Scientist: The site on this BadM/Rrf2 family transcriptional regulator from Campylobacterota is largely aliphatic and aromatic, with polar groups scattered through it. How does a helical minibinder cover that greasy surface without stranding the polar groups?

The target sequence is MVGVSTKSLYGVAAMHALYNSPRNKLMQIKEIAAVTQISHGYLEQILSTLKKHGFVISVRGANGGYKLASDASKIIVLDVVEALEGELFTVSQNVGASVVLDSFWKDIQEKVRAVFNIKLSELDRAYATYFYEI

The starting 78-residue binder is MNAYEILEIFGELFTEDLLEDIMDKFPKLMKELKDTGNDSEKLEKEIREMEKEVIDAFEEFEEELEEVKEEQKKKKKQ

The predicted pose of the binder on its target:
Amino acid sequence: MVGVSTKSLYGVAAMHALYNSPRNKLMQIKEIAAVTQISHGYLEQILSTLKKHGFVISVRGANGGYKLASDASKIIVLDVVEALEGELFTVSQNVGASVVLDSFWKDIQEKVRAVFNIKLSELDRAYATYFYEI
Amino acid sequence: MNAYEILEIFGELFTEDLLEDIMDKFPKLMKELKDTGNDSEKLEKEIREMEKEVIDAFEEFEEELEEVKEEQKKKKKQ
């Protein structure tokens, strides 16, 4: 079964770092690594996958780097996670996919997927909501 | 926001409350199948394997989250 891993959430963090840069500013991998605290090599793998799925754009050259391909308010965290993981909570080939269980399992998948149904632009507010009290 | 802060948001969303809510669905399904005469040994085995996969996925994520927290503690020691 495809579960959630720290790799996919590191991908979300990398995209959030791009969101927080000034509009249209490209970030080099070293700058993203400094903000996110993700290792350069691991970040390179993550950014390559995100580029393949159309979440980021890379520009070559001395003034190059990465930026978001779309406005952060149009980027759903679930889509980033599933680009890095595959479809969440798919059952393994060793578990039968009986017709009786198909609907039951899809309901569980939707419950898990709903956890990530948040816009990239909303993550700062979500962090404040869960971790700050007045 | 750094990677640790992102992991904390989703660590809170992937809580034991969510796991318990999902796991409560399995005995309800089993009871419904028995009550309607649709249970079988094969189907019960599939349901139990699905239960195990859910538990394993949550445990794996929680273990990875703990590893990240320990790495952050090491970085704060200087």
């Amino acid at each position: 079964m495809v579960g959630v891993s720290t790799k996919s959430l590191y991908g979300v963090a990398a995209m959030h770092a791009l969101y927080n840069s000034p509009r249209n500013k490209l970030m080099q991998i070293k700058e993203i690594a400094a903000v996110t605290q993700i290792s350069h090599g691991y970040l390179e793998q993550i950014l390559s996958t995100l580029k393949k799925h159309g979440f980021v754009i890379s520009v070559r050259g001395a003034n190059g780097g990465y930026k978001l391909a779309s406005d952060a308010s149009k980027i759903i965290v679930l889509d980033v996670v599933e680009a890095l993981e595959g479809e969440l909570f798919t059952v393994s080939q060793n578990v039968g996919a009986s017709v009786v269980l198909d609907s039951f399992w899809k309901d569980i998948q939707e419950k898990v997927r709903a956890v990530f149904n948040i816009k990239l632009s909303e993550l700062d507010r979500a962090y404040a909501t869960y971790f700050y009290e007045i | 926001m750094n990677a640790y802060e992102i992991l904390e948001i989703f660590g809170e969303l992937f809580t034991e409350d969510l796991l318990e809510d999902i796991m409560d669905k399995f005995p309800k399904l089993m009871k419904e199948l028995k009550d309607t005469g649709n249970d079988s040994e094969k189907l019960e085995k599939e349901i139990r394997e699905m239960e195990k996969e859910v538990i394993d996925a949550f445990e794996e994520f929680e273990e990875e989250l703990e590893e990240v927290k320990e790495e952050q503690k090491k970085k704060k020691k200087q």

Colleague: That depends on the size and chemistry of each side chain. All structures and binding effects here are computed, not measured. Each variant is compared with the parent sequence, the best binder so far.

Scientist: Binder Met1 touches target His16, Leu123, Asp124 and Tyr127, and binder Ala57 touches target Phe89. If M1E+A57K were made, would binding suffer?

Colleague: No, it is predicted to hold steady. Glu1 trades those contacts for a backbone hydrogen bond with target Val35, while Lys57 bonds to the backbone of target Met1. Gains and losses may cancel, and the parent stays.

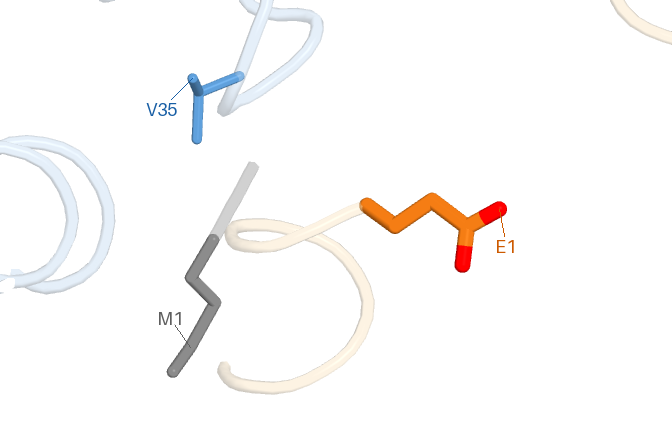
M1E near target Val35, with the old binder laid onto the new pose; old side chains are gray, new ones orange and target residues blue. In every panel, a dashed line is a polar contact in that particular model; the description keeps to bonds found in a majority of the models.

Scientist: Binder Ile9 touches target Tyr127, and binder Phe14 meets target Val4, Val112, Val115 and Phe116. Determine whether binding rises after I9F+F14Y.

Colleague: Yes, predicted binding rises, and this becomes the parent sequence. Phe9 spreads across target Ile118, Leu123, Ala126, Tyr127, Tyr130 and Phe131, while Tyr14 meets target Val4, Phe89 and Phe116. The ring at position 9 plausibly fills space that isoleucine leaves empty, though either substitution could contribute.

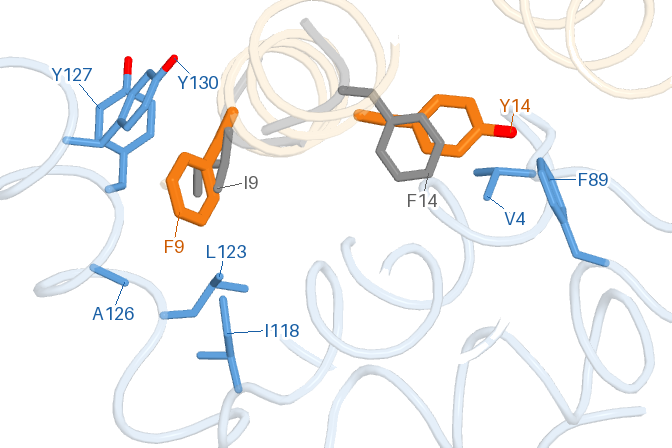
I9F+F14Y with target Val4, Phe89, Ile118, Leu123, Ala126, Tyr127 and Tyr130.

Scientist: Binder Glu12 lies against target Tyr130 and Phe131, and binder Lys25 against target Phe104 and the like-charged Lys111. Would E12V+K25D hurt the binder's grip?

Colleague: No, the modelled grip is about the same, so the parent stays. Asp25 forms a salt bridge with target Lys111, but Val12 loses target Phe131. Better charge pairing may be offset by poorer packing.

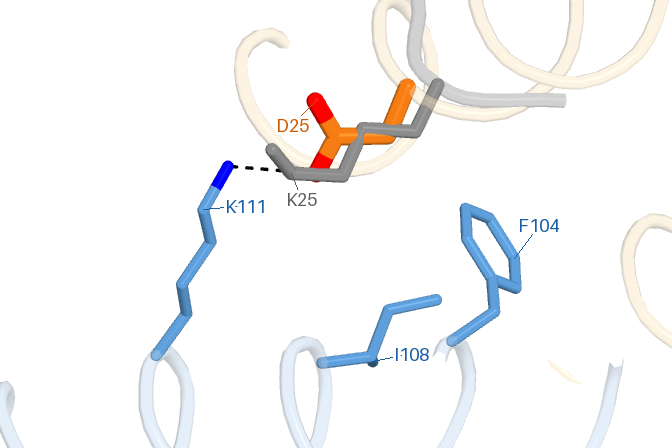
K25D beside target Phe104, Ile108 and Lys111.

Scientist: Binder Phe10 sits among target Leu9, Val77, Phe116, Ile118 and Leu123, and binder Phe26 covers target Phe104 and Ile108. What happens to binding with F10Y+F26W?

Colleague: Predicted binding deteriorates sharply. Trp26 keeps the same neighbors, and Tyr10 exchanges target Ile118 for Val115. Burying a hydroxyl in a nonpolar pocket is a likely cost, but the bulkier tryptophan could also be responsible.

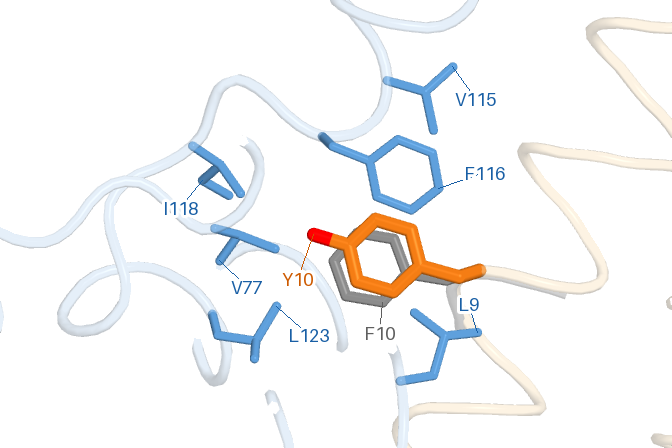
F10Y among target Leu9, Val77, Val115, Phe116, Ile118 and Leu123.

Scientist: Binder Ile6 contacts target Val12, Ala13, His16 and Leu123, and binder Asp17 hydrogen-bonds to target Tyr130. Describe the change in predicted affinity from I6F+D17M.

Colleague: Predicted affinity falls. Phe6 reaches nothing new, and binder Met1 loses target His16 and Leu123, which suggests crowding. Met17 gives up its hydrogen bond to lie on target Lys111, Val112 and Val115, and that trade may also cost something.

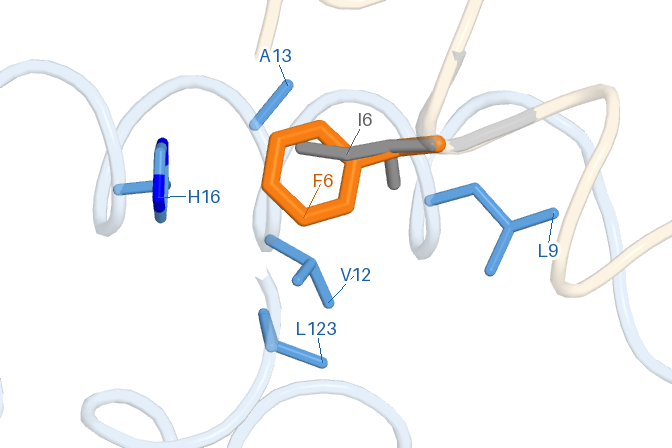
I6F with target Leu9, Val12, Ala13, His16 and Leu123.

Scientist: Binder Glu5 rests on target Tyr127, and binder Glu53 on target Met1. If E5D+E53A were made, would binding suffer?

Colleague: No, it is expected to stay level, leaving the parent in place. Both shorter side chains keep their partners. Hydrogen bonds from binder Met1 and Glu8 disappear, so those bonds seem to contribute little.

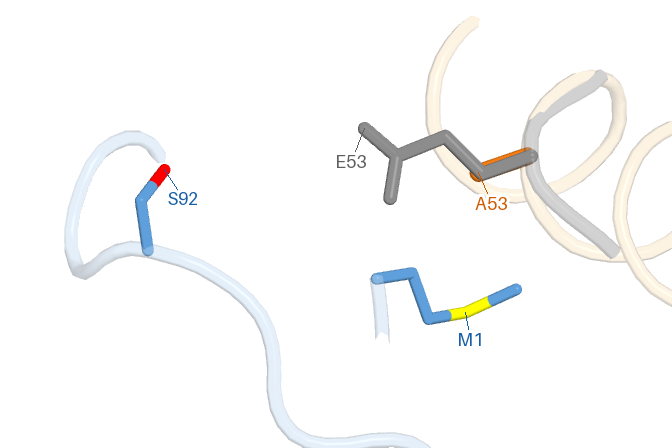
E53A near target Met1 and Ser92.

Scientist: Take binder Glu5 again, on target Tyr127, with binder Phe58, on target Phe89. Determine whether binding rises after E5G+F58Y.

Colleague: Yes, it rises in the prediction, and both substitutions join the parent sequence. Gly5 hardly reaches target Tyr127, and Tyr58 still meets target Phe89. Elsewhere, binder Phe10 gains target Val115 and binder Glu12 hydrogen-bonds to target Tyr130, while some other contacts go. The binder may settle slightly differently, but the contacts give no clear explanation.

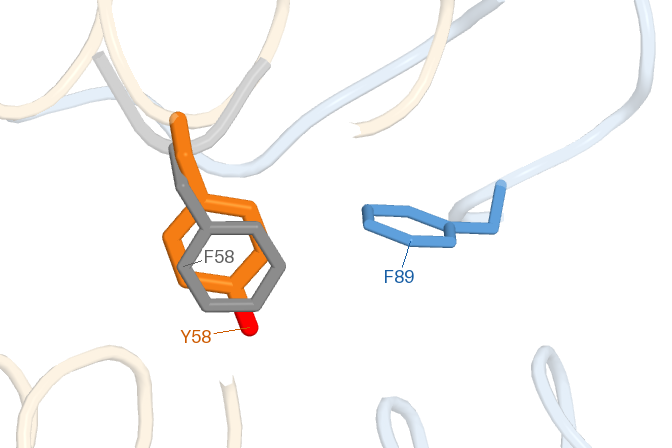
F58Y beside target Phe89.

Scientist: Binder Lys25 now forms a salt bridge with target Asp107 while touching Phe104 and Lys111. Binder Glu59 has no lasting target contact. Would K25D+E59K weaken the grip?

Colleague: No, predicted binding holds steady, and the parent is unchanged. Asp25 and binder Asp21 both pair with target Lys111, while Lys59 finds no partner. With both charges nearby on the target, position 25 apparently just swaps one salt bridge for another.

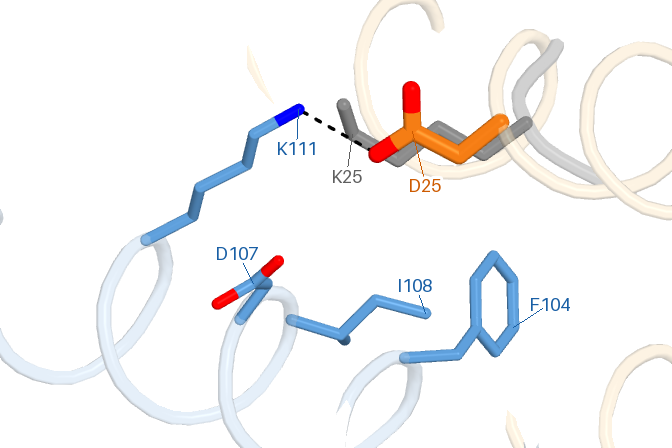
K25D with target Phe104, Asp107, Ile108 and Lys111.

Scientist: Binder Phe9 now lies on target Ala126, Tyr127, Tyr130 and Phe131, and binder Ala57 grazes target Met1 and Gly3. What happens with F9L+A57S?

Colleague: Binding probably deteriorates, going by the prediction. Leu9 keeps the same neighbors and Ser57 only brushes the target, but binder Glu12 loses its bond to target Tyr130 and binder Tyr58 loses target Phe89. Leucine may fit this aromatic patch less well than a flat ring, though the serine is not cleared.

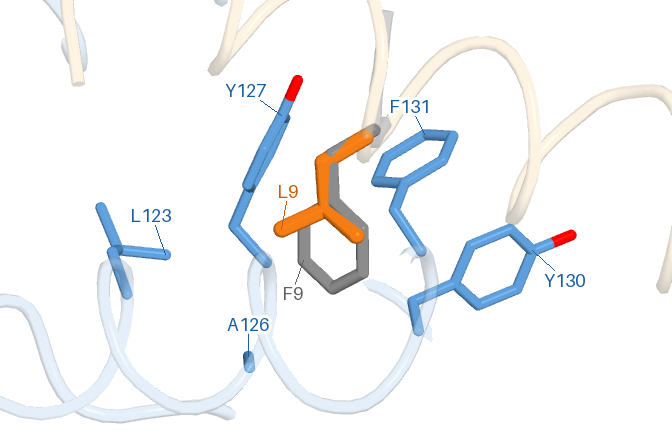
F9L against target Leu123, Ala126, Tyr127, Tyr130 and Phe131.

Scientist: Binder Met1 still touches target His16, Leu123, Asp124 and Tyr127, and binder Lys25 still pairs with target Asp107. How does predicted affinity change with M1N+K25D?

Colleague: It holds steady, and the parent stays. Asn1 keeps only target Tyr127, and Asp25 again pairs with target Lys111. Methionine's many contacts seem dispensable, perhaps because a chain end is mobile.

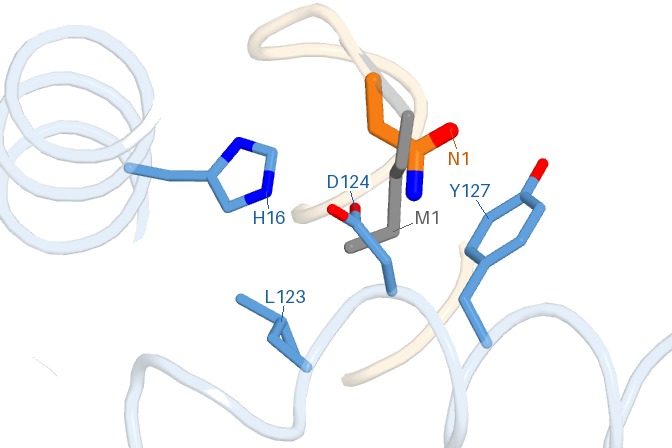
M1N near target His16, Leu123, Asp124 and Tyr127.

Scientist: Binder Leu13 touches target Val115 and Tyr130, and binder Asp17 hydrogen-bonds to that tyrosine. If L13W+D17F were made, would binding suffer?

Colleague: Yes, predicted binding suffers badly. Trp13 gains no partners, Phe17 moves to target Lys111, and binder Glu12 no longer lies against target Tyr130 and Phe131. Two large rings may disrupt the fit here, and Asp17's hydrogen bond is again lost.

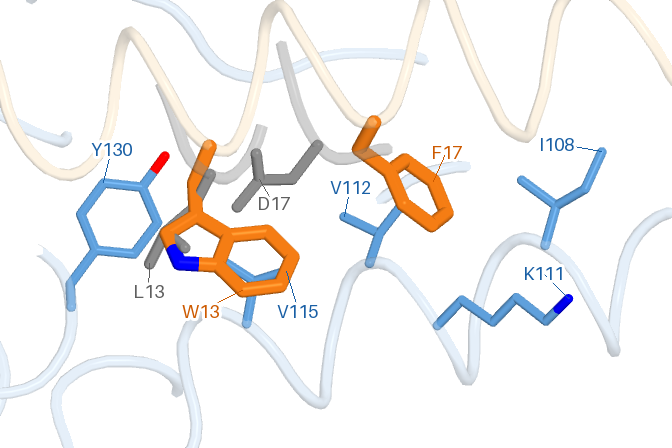
L13W+D17F with target Ile108, Lys111, Val112, Val115 and Tyr130.

Scientist: Neither Asn2 nor Thr36 of the binder has a persistent target contact. Does binding rise after N2S+T36N?

Colleague: No, it stays flat in the model, so neither is kept. Ser2 and Asn36 also lack steady contacts, as one might expect of small polar exchanges outside the interface.

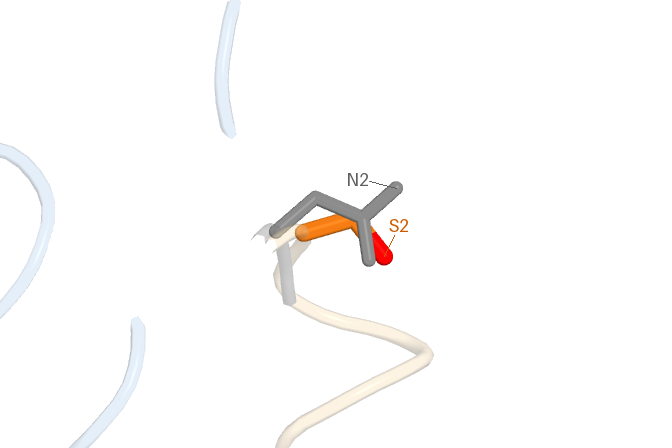
N2S, with no target residue close enough to be drawn.

Scientist: Binder Phe9 covers target Ala126, Tyr127, Tyr130 and Phe131. Binder Glu64 hydrogen-bonds to both the side chain and backbone of target Thr6. Would F9A+E64R hurt the grip?

Colleague: Yes, the predicted weakening is large. Ala9 remains near the aromatic residues but offers far less surface, and Arg64 touches target Thr6 without either hydrogen bond. Both losses plausibly matter.

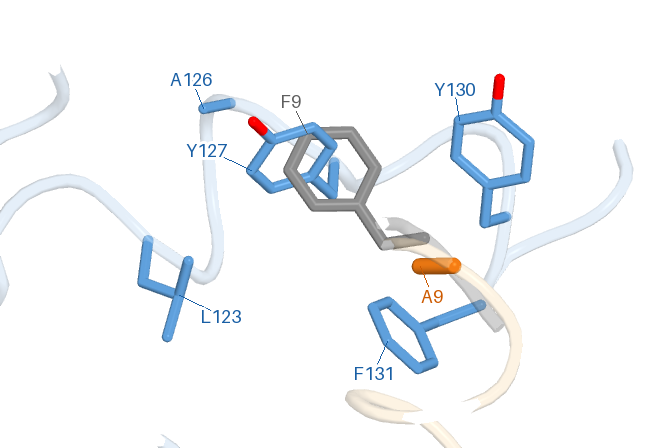
F9A with target Leu123, Ala126, Tyr127, Tyr130 and Phe131.

Scientist: Binder Ile6 meets target Val12, Ala13 and His16, and binder Glu46 meets target Leu101. What happens with I6V+E46F?

Colleague: Modelled binding declines. Val6 no longer reaches target His16, while Phe46 adds target Asn94. Variants with a larger and a smaller residue at position 6 both do worse, suggesting that isoleucine is well sized, although each carries a second substitution.

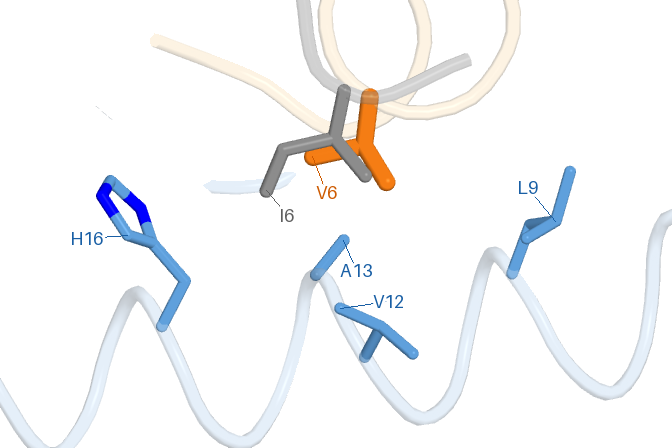
I6V near target Leu9, Val12, Ala13 and His16.

Scientist: Binder Met50 lies on target Phe104 and Trp105, and binder Tyr58 on target Phe89. Describe the predicted effect of M50W+Y58M.

Colleague: Predicted affinity falls steeply. Trp50 adds target Val95, but Met58 scarcely reaches target Phe89, and binder Tyr14 loses that residue too. The aromatic cluster may be loosening, or rigid tryptophan may fit less well than flexible methionine.

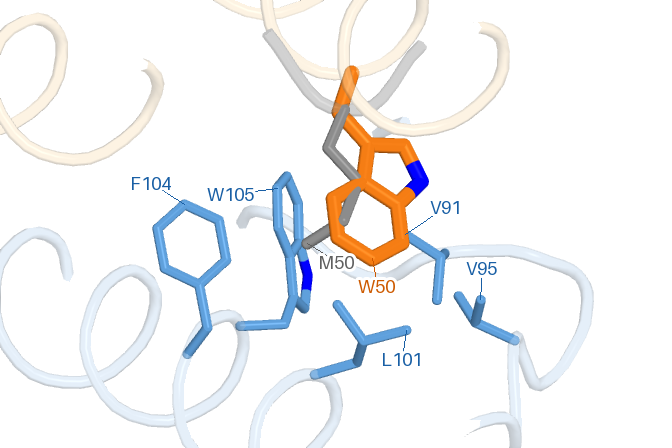
M50W among target Val91, Val95, Leu101, Phe104 and Trp105.

Scientist: Binder Gly5 only skims target Tyr127, as binder Leu65 does target Thr6. If G5P+L65S were made, would binding suffer?

Colleague: Yes, it is predicted to suffer. Pro5 rests on target Tyr127 and Ser65 remains marginal. Binder Ala3 gains contacts, while binder Met1 leaves target Leu123, Asp124 and Tyr127. Proline may reshape the start of the first helix, or serine may weaken the binder's own packing.

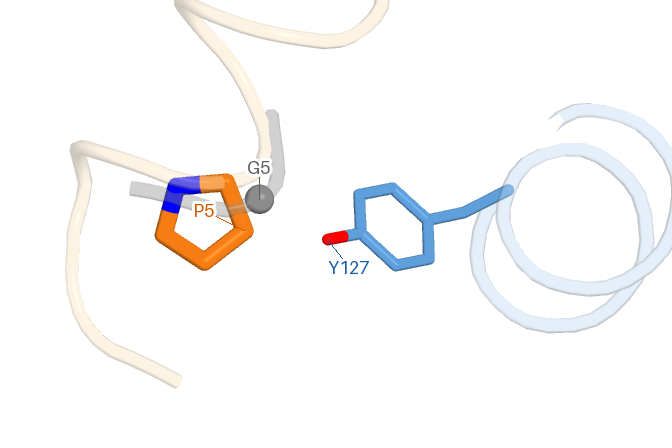
G5P beside target Tyr127.

Scientist: Binder Glu8 touches target Phe131, and binder Glu64 has its hydrogen bonds to target Thr6. Does binding rise after E8S+E64Q?

Colleague: No, computed binding stays flat, and the parent remains. Ser8 almost loses target Phe131, while Gln64 touches target Ser5 and keeps the bond to Thr6's backbone. That bond may matter more than the negative charge.

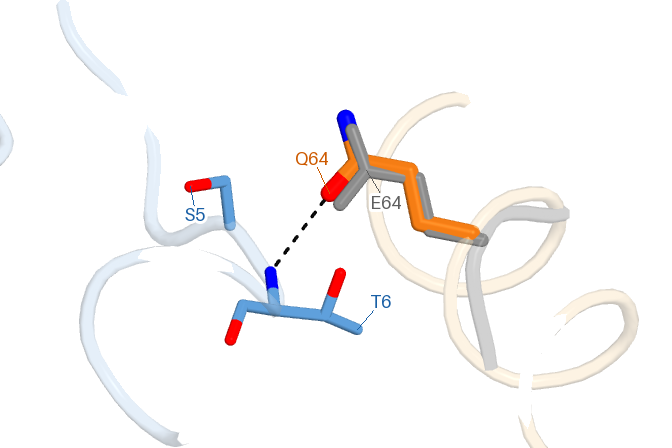
E64Q with target Ser5 and Thr6.

Scientist: Binder Phe26 covers target Phe104 and Ile108, and binder Glu64 is still bonded to target Thr6. Would F26V+E64M hurt the grip?

Colleague: Yes, predicted binding weakens greatly. Val26 loses target Ile108 and hardly reaches Phe104. Met64 touches target Ser5 and Thr6 but makes no hydrogen bond. That fits the arginine and glutamine variants, though the lost ring could explain the drop as well.

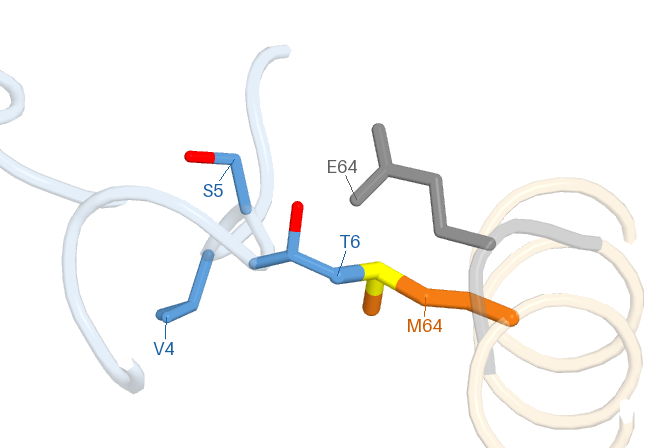
E64M near target Val4, Ser5 and Thr6.

Scientist: Which design comes out best overall?

Colleague: The one carrying E5G+I9F+F14Y+F58Y, which is predicted to bind far better than the start, with a confidently modelled interface.

Its sequence is MNAYGILEFFGELYTEDLLEDIMDKFPKLMKELKDTGNDSEKLEKEIREMEKEVIDAYEEFEEELEEVKEEQKKKKKQ

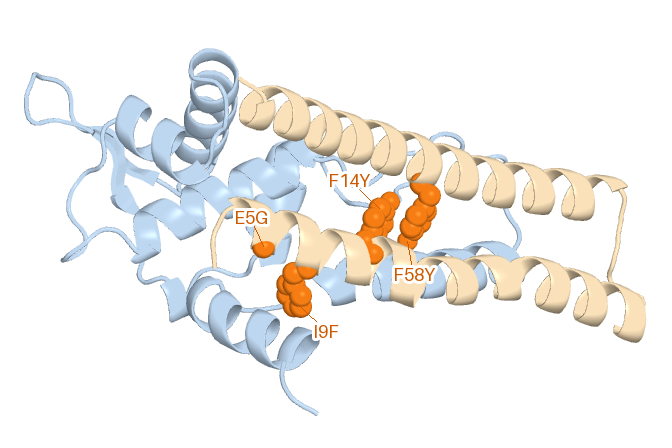
The final complex, with the target pale blue, the binder pale orange and side chains that differ from the start as orange spheres.

Scientist: So what does this target want from a binder?

Colleague: The predictions favor fitted nonpolar surfaces with a few polar anchors, though paired substitutions leave individual credit uncertain. On the binder's first helix, they favor Phe9 against target Tyr127, Tyr130 and Phe131, Phe10 in the nonpolar pocket, and Phe26 over target Phe104 and Ile108. Medium aliphatic residues suit binder positions 6 and 13, and Asp17 supplies a hydrogen bond to target Tyr130.

They also favor binder Tyr14 and Tyr58 around target Phe89, flexible Met50 against target Trp105, and glutamate or glutamine at binder position 64 to bond with the backbone of target Thr6. Binder positions 1, 2, 8, 25, 36, 53 and 59 appear tolerant, and position 5 accepts glycine or an acid.

The predictions argue against shrinking the rings at binder positions 9, 26 and 58, adding a hydroxyl at 10, or placing proline at 5. They also discourage tryptophan at 13, 26 or 50 and giving up the hydrogen bonds at 17 and 64.